User: What surface does this minibinder cover on its target, the specificity subunit of a possible bacterial type I restriction enzyme?

Target: MNNEKRLVPKLRFPEFTHAWEQRKAKEIFISVSEKGFPHLPVLSASQEFGMIRRDDIGIDIKYDQKSTQTYKRVSPGQFVIHLRSFQGGFAWSDIEGITSPAYTIIDFKKKENHSSNFWKLIFTSSSFIKKLETVTYGIRDGRSISFSDFSDLRLFYSQIQEQQKIGTFFTALDRYITIHQRK

Starting binder: QNSLKEPFSFTVDADRPSLEEYLKVVNEFILSEEQRKELIGLLESIVRAFREIGISGPVTFTIKPGMTPEKLLKAFRHIAAELEEMARYEKEQE

Computed backbone of the complex, before any changes:
């Protein structure tokens, strides 16, 4: 991960010359809230790893299962706005589970136009996190960034083919770095 | 340094928590005095948050093998923060 501050790199793949689009988040994303899945694993939001199973944190917690009836379902490819998102960005999910009703789950309005791997890069970038700080300035009670707050942000993005290439490239780069850091 | 070799479980009564219940997990690790105080405080915060969101009765924590004191505190800090956020959300719904 080289340029954490911008998602429009100074270098582009040469086949892509179209200007990036700028639109409000509400034109791209929708808030989703599916409840009634208490049998699914509870997920926790991690800045480093996205949505992970709570027992993968190393501590499993068991109590009356009825209390998770109101938890929200998260599906692969979705993102989660949690209460600490202004510090580390949004959490992405590669897995299915349920999470706190206090969180906002977002998905694409038109999935065919967007790459989850591309948007994962945007939502965890330094520049996006700085943009979130601007929106959260003056939030007085420490509440999560609402969908309404997020929905008014202006986001920059490329056409889907470029999104896919950027997302694939950096996913492969992250795997390479992870493998070689273990040695 | 010291890592947990086998799964360890302990149960806290969310309605009537006691220091003795907390000491069960505290005594499974070699902790500095500051680490002991922090872990107990985190457990108190977690149980308080459970009560605030309407969880009552027994709550069982199971800690995976390989846990070290530093990872344990990190995990409990994360859990406490999440539950406190949920407790605040529940208050706003009233």
């Amino acid at each position: 991960m080289n340029n954490e501050k911008r998602l429009v790199p100074k270098l582009r793949f040469p086949e892509f010359t179209h200007a990036w689009e700028q639109r409000k988040a509400k034109e791209i994303f929708i808030s989703v809230s599916e409840k009634g899945f208490p049998h699914l694993p509870v997920l926790s939001a991690s800045q480093e790893f996205g949505m992970i199973r709570r027992d993968d944190i190393g501590i499993d917690i068991k109590y009356d299962q009825k209390s998770t009836q109101t938890y929200k379902r998260v599906s692969p490819g979705q993102f989660v706005i949690h209460l600490r998102s202004f510090q580390g960005g949004f959490a992405w999910s590669d897995i299915e589970g349920i999470t706190s009703p206090a969180y906002t789950i977002i998905d694409f309005k038109k999935k065919e136009n967007h790459s989850s791997n591309f948007w994962k890069l945007i939502f965890t970038s330094s520049s996006f996190i700085k943009k979130l700080e601007t929106v959260t300035y003056g939030i007085r009670d420490g509440r999560s960034i609402s969908f309404s707050d997020f929905s008014d942000l202006r986001l920059f993005y490329s056409q889907i083919q470029e999104q896919q290439k950027i997302g694939t490239f950096f996913t492969a780069l992250d795997r390479y770095i992870t493998i070689h850091q273990r040695k | 340094q010291n890592s947990l070799k086998e799964p360890f479980s302990f149960t806290v009564d969310a309605d009537r928590p006691s220091l003795e219940e907390y000491l069960k997990v505290v005594n499974e690790f070699i902790l500095s005095e500051e680490q002991r105080k922090e872990l107990i405080g985190l457990l108190e915060s977690i149980v308080r948050a459970f009560r605030e969101i309407g969880i009552s009765g027994p709550v069982t924590f199971t800690i995976k093998p390989g846990m070290t004191p530093e990872k344990l505190l990190k995990a409990f800090r994360h859990i406490a923060a999440e539950l406190e956020e949920m407790a605040r959300y529940e208050k706003e719904q009233e």

Advisor: It covers the target strand from Ile59 to Lys62, its flanking residues, and a patch that includes Ser44, Ala45, Tyr71 and the Pro101 loop. The binder's second strand pairs with that target strand, while its third helix lies across the patch. All structures and outcomes here are computed rather than measured.

User: Call the best design so far the parent. How would you classify the effect on binding of editing its His78 to Phe and Arg88 to Glu?

Advisor: Essentially unchanged in the prediction, so neither edit is kept. Both sit in the third helix. Phe78 trades histidine's hydrogen bonds to target Ser44 and the Ala45 backbone for packing against Ala45, Ser46 and Ile57. Binder position 88 only grazes the target either way, and Met86 loses contact with target Tyr71. Gains and losses may cancel.

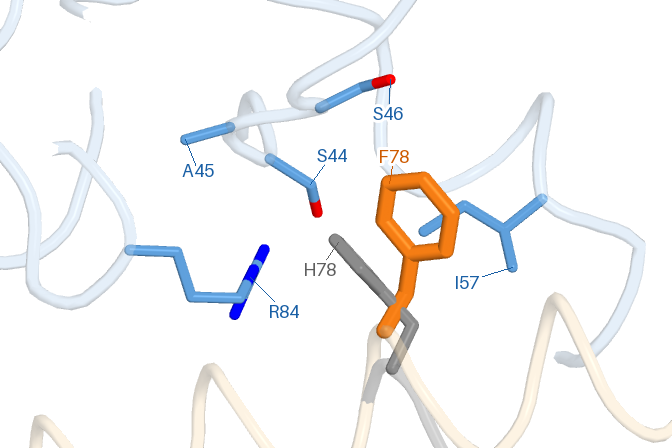
His78 to Phe, with the old side chain gray, the new one orange, and target Ser44, Ala45, Ser46 and Ile57 blue. Here and below, any dashes link polar atoms that lie close in one sampled model; the discussion ignores those that don't recur across predictions.

User: Should I prioritize Arg48 to Lys with Ile79 to Leu?

Advisor: No particular reason; predicted binding holds level, and the parent stays. Position 48, in the second helix, has no lasting target contact with either side chain. In the third helix, Leu79 keeps isoleucine's contact with target Ile61 but gives up Ile59.

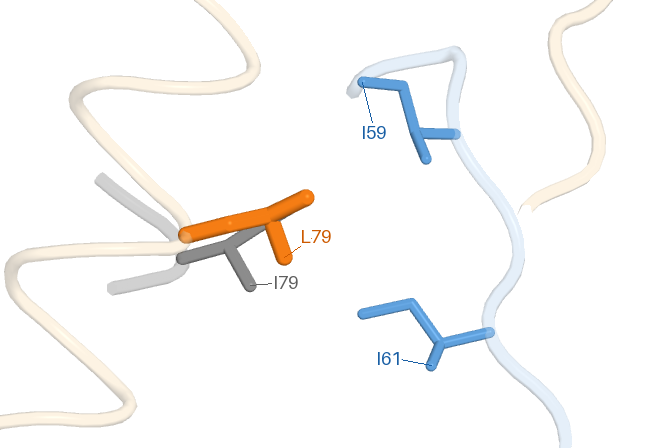
Ile79 to Leu beside target Ile59 and Ile61.

User: Would Lys64 to Arg with Tyr89 to Lys be a step backward?

Advisor: Yes, predicted binding worsens sharply, and both are dropped. The binder's loop residue Lys64 forms a salt bridge with target Asp56 and hydrogen bonds to the Asp55 and Gly58 backbones. Tyr89, in the third helix, rests on target Pro101 and Ala102. The mutant cannot be placed reliably, and neither edit can be singled out.

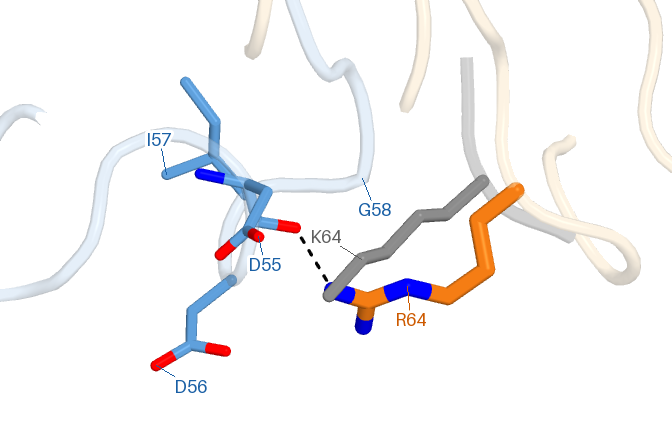
Lys64 to Arg near target Asp55, Asp56 and Gly58.

User: If the parent acquires Ile55 to Val, which way does binding move?

Advisor: Upward, by prediction, and this mutant becomes the parent. Both side chains pack against target Tyr63 from a binder loop. Valine is one carbon smaller and may fit more comfortably, though the contacts alone don't explain the gain.

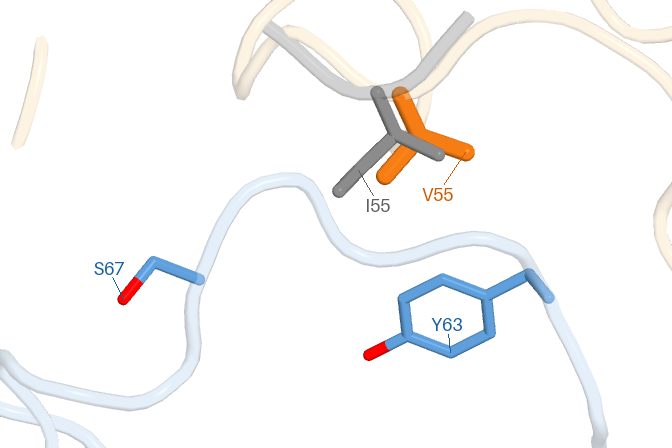
Ile55 to Val beside target Tyr63 and Ser67.

User: Would Tyr89 to Trp count as affinity maturation?

Advisor: No, modelled affinity stays flat, so Tyr89 remains. Tryptophan lies against target Pro101 and Ala102 just as tyrosine does. Aromatic faces often pack well on proline, and the larger ring system seems to add nothing.

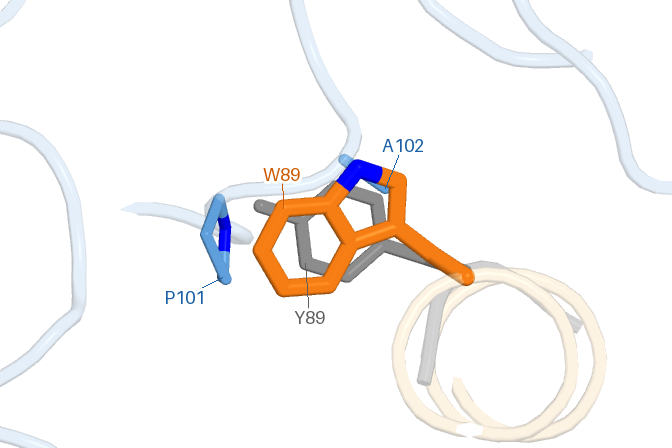
Tyr89 to Trp with target Pro101 and Ala102.

User: What happens to binding with Glu82 to Lys and Tyr89 to Ile?

Advisor: It is predicted to fall steeply, so the parent stands. From the third helix, Glu82 hydrogen-bonds to target Ser44 and the Ala45 backbone. Lysine reverses its charge and cannot accept hydrogen bonds through its side chain, while Ile89 offers no ring to target Pro101. Either could matter, and the mutant's placement is uncertain.

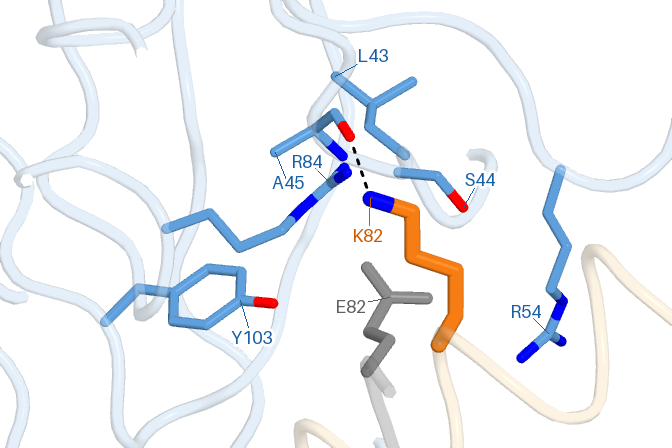
Glu82 to Lys among target Ser44, Ala45, Arg54, Arg84 and Tyr103.

User: Does Phe50 to Ile leave binding increased, decreased or unchanged?

Advisor: About unchanged, as computed, and Phe50 stays. This second-helix residue touches target Ile61 and Tyr63, whereas isoleucine reaches only Tyr63. Binder Phe61 also leaves target Ile59, and binder Arg88 loses a hydrogen bond to the target's Gly142 backbone, apparently at little cost.

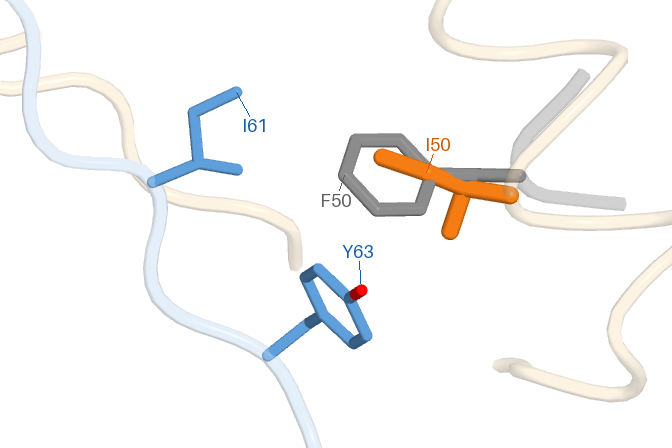
Phe50 to Ile next to target Ile61 and Tyr63.

User: Is Lys64 to Ser with Glu82 to Ala worth prioritizing?

Advisor: No, set it aside; predicted binding falls a long way. No dependable pose emerges, but serine cannot reproduce the salt bridge to target Asp56, nor alanine the hydrogen bonds to target Ser44 and Ala45. How the cost divides between them is unknown.

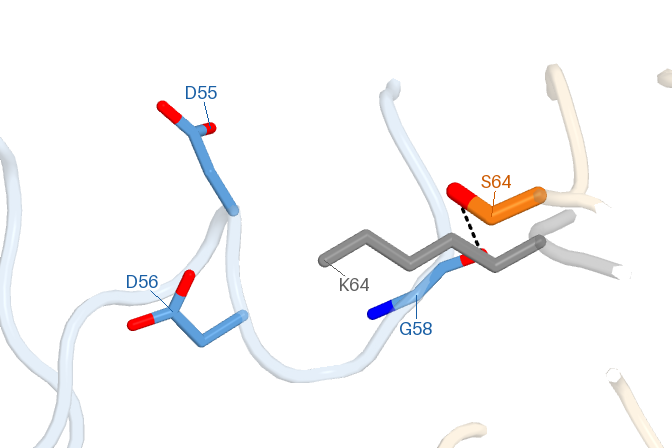
Lys64 to Ser near target Asp55, Asp56 and Gly58.

User: Would Thr62 to Tyr with Glu82 to Leu set the binder back?

Advisor: Yes, expected binding is far weaker, and neither is kept. Thr62, in the second strand, pairs with target Asp60 through its backbone, which tyrosine could in principle also do. Leu82 removes the carboxylate, making it a plausible cause, but the edits are not separated and the bound arrangement is unresolved.

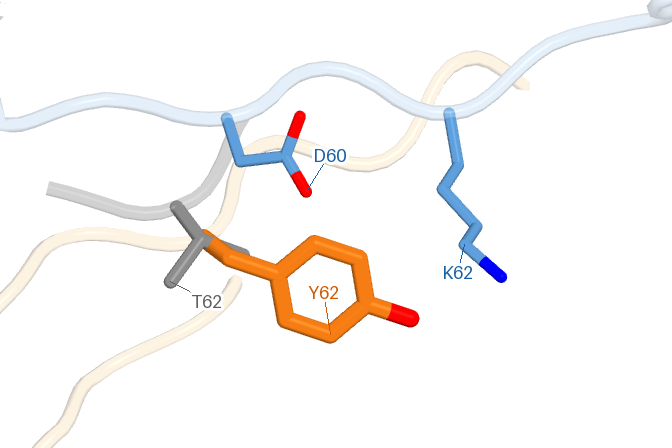
Thr62 to Tyr alongside target Asp60 and Lys62.

User: Suppose the parent takes on Met86 to Phe. Where does binding go?

Advisor: Up, according to the prediction, making this the new parent. In the third helix, methionine touches target Tyr71, while phenylalanine reaches both Tyr71 and Pro101, probably covering that patch more fully. Binder Glu82 also gains a hydrogen bond to target Tyr103, while binder Lys74 loses a salt bridge to target Glu48.

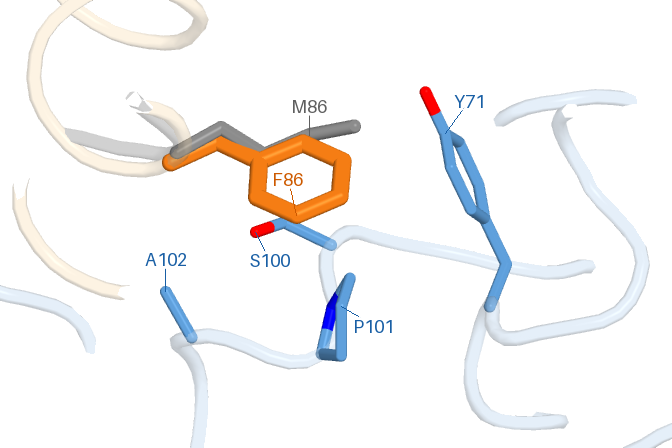
Met86 to Phe with target Tyr71, Ser100, Pro101 and Ala102.

User: Does Val55 to Ala mature affinity?

Advisor: No, predicted affinity hardly moves, and Val55 is retained. Alanine only brushes target Tyr63, where valine packs against it. That suggests the earlier gain owes more to shedding isoleucine's bulk than to close packing.

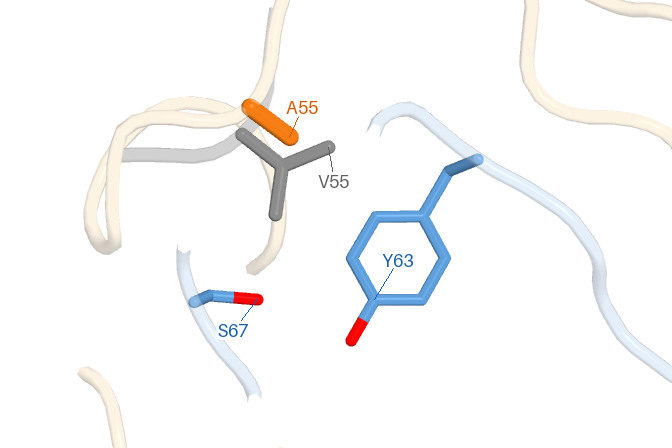
Val55 to Ala beside target Tyr63 and Ser67.

User: What happens to binding in the Val59 to Ala mutant?

Advisor: It is expected to go down, so Val59 stays. This second-strand valine lightly touches target Ile61, Lys62 and Tyr63. Alanine settles against Tyr63, but binder Phe50 loses target Ile61, and the hydrogen bond to target Tyr103 passes from binder Glu82 to Glu85. Valine may help hold the surrounding interface in position.

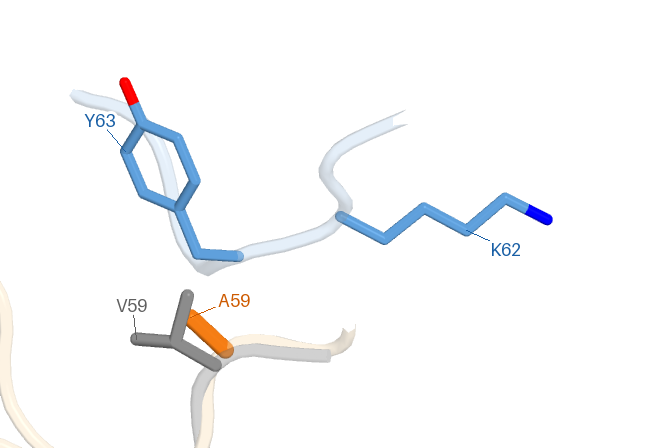
Val59 to Ala near target Lys62 and Tyr63, with the old binder superimposed on the new pose.

User: How would you classify the effect of Tyr89 to Arg?

Advisor: Predicted binding is greatly decreased, and the edit is dropped. The ring against target Pro101 and Ala102 gives way to a flexible, charged chain. Lost packing is a likely reason, although the new complex is too uncertain to show it.

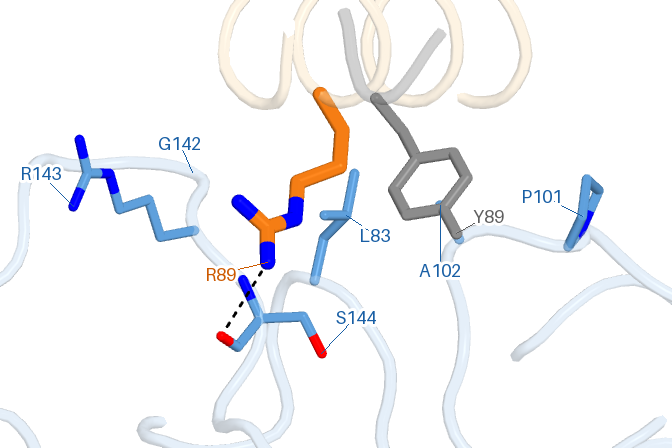
Tyr89 to Arg among target Leu83, Pro101, Ala102 and Arg143.

User: Should Thr62 to Ser be high on my list?

Advisor: No particular reason; computed binding is about the same, so Thr62 remains. Both residues make the backbone hydrogen bond with target Asp60, and threonine's extra methyl group appears dispensable.

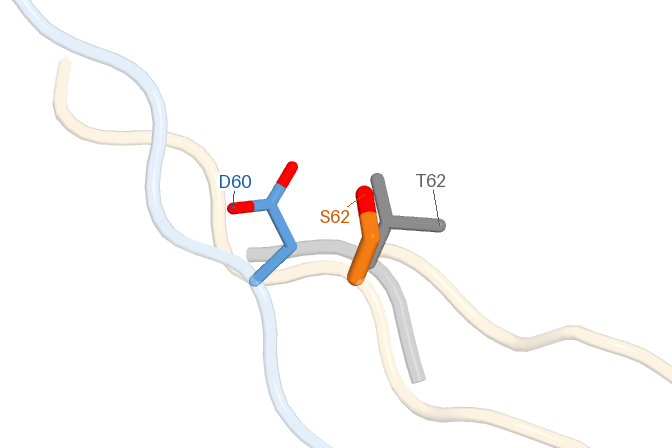
Thr62 to Ser alongside target Asp60.

User: Would Tyr89 to Glu be a step backward?

Advisor: Yes, a large one for predicted binding, and the parent keeps tyrosine. Glutamate still touches target Ala102 but loses Pro101. With tryptophan tolerated and either charge costly, this position seems to need an aromatic face.

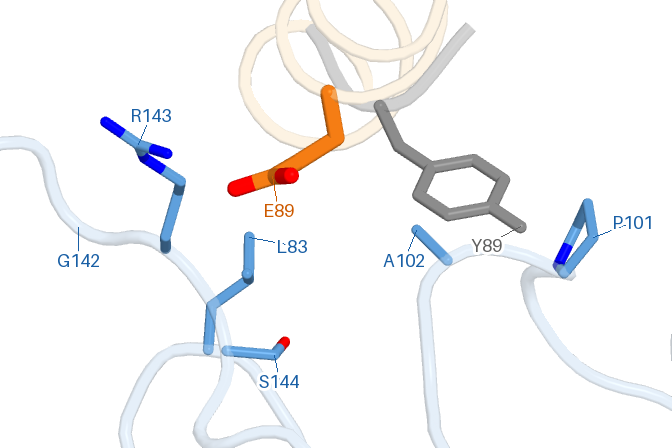
Tyr89 to Glu among target Leu83, Pro101, Ala102 and Arg143.

User: If the parent acquires His78 to Val, which direction does binding take?

Advisor: Downward in the prediction, so His78 stays. Histidine hydrogen-bonds to target Ser44 and Ala45 and leans on Ile57, while valine scarcely reaches the first two. Binder Glu82 also swaps its bond to target Tyr103 for a salt bridge with target Arg54. Since phenylalanine is tolerated in the earlier double mutant, a ring's reach may matter more than hydrogen bonding.

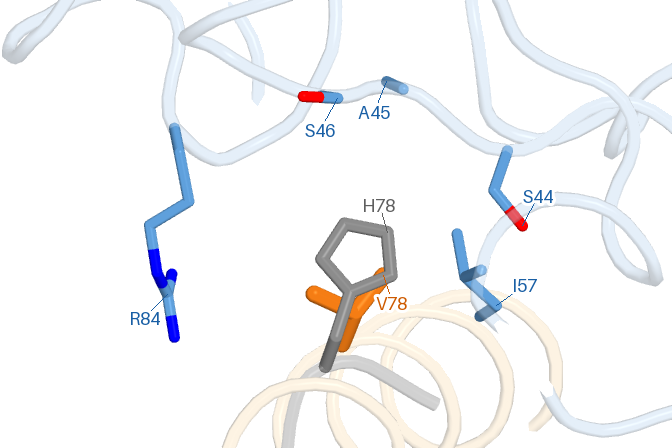
His78 to Val with target Ser44, Ala45, Ser46 and Ile57.

User: Is Ile53 to Trp an affinity-maturing edit?

Advisor: No, it severely erodes modelled affinity and is not kept. Ile53, in the second helix, makes no persistent target contact. Tryptophan reaches target Tyr63 and Tyr71, and its backbone hydrogen-bonds to target Lys66. These added contacts don't explain the loss; perhaps the bulk disturbs the binder's own packing.

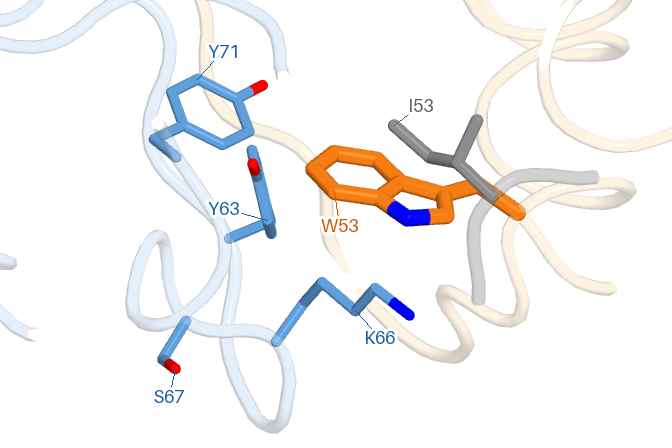
Ile53 to Trp among target Tyr63, Lys66, Ser67 and Tyr71.

User: What happens to binding with Phe86 to Glu and Glu90 to Leu?

Advisor: It is predicted to go up, and both third-helix edits are kept. Glu86 preserves the packing against target Tyr71 and Pro101 and adds a hydrogen bond to Tyr71. Glu90 skims target Pro101, whereas Leu90 makes no regular contact. The new bond may help, as may leucine's preference for helices, but neither edit can take the credit alone.

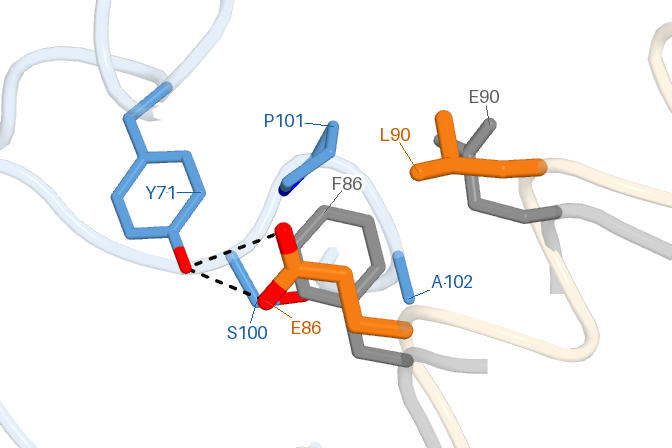
Phe86 to Glu and Glu90 to Leu with target Tyr71, Ser100, Pro101 and Ala102.

User: Which design is best overall, and what does this target want from a binder?

Advisor: The best carries Ile55 to Val, Met86 to Glu and Glu90 to Leu relative to the start. Its predicted binding is far better, and its interface is modelled with confidence.

Final binder: QNSLKEPFSFTVDADRPSLEEYLKVVNEFILSEEQRKELIGLLESIVRAFREIGVSGPVTFTIKPGMTPEKLLKAFRHIAAELEEEARYLKEQE

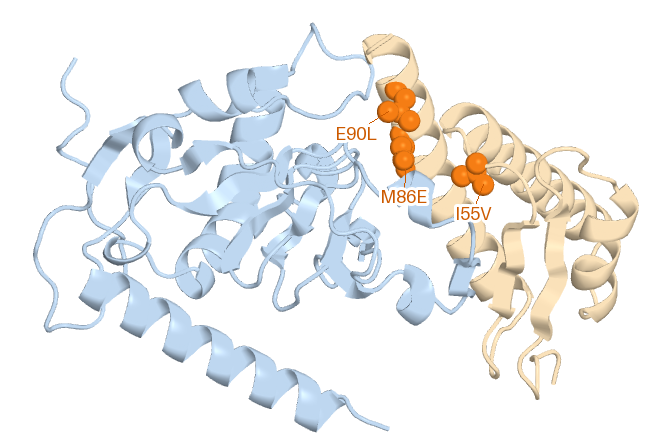
The final complex, with the target pale blue, the binder pale orange and side chains that differ from the start as orange spheres.

The predictions favor a binder strand whose positions 60 and 62 pair with the backbone of target Lys62 and Asp60, with threonine or serine serving at binder position 62. Around it, binder Phe50, Phe61, Phe76 and Ile79 cover target Ile59, Ile61 and Tyr63, with some room for hydrophobic substitutions at 50 and 79. Valine or alanine is preferred to isoleucine at binder position 55, and valine to alanine at 59.

Along the third helix, they favor a ring at 78, a side chain at 86 that spans target Tyr71 and Pro101, and most clearly an aromatic residue at 89. Binder Lys64 and Glu82 look worth preserving for their polar contacts, though that evidence comes only from double mutants. The predictions argue against a charge at 89, a short valine at 78 and a bulky tryptophan at 53.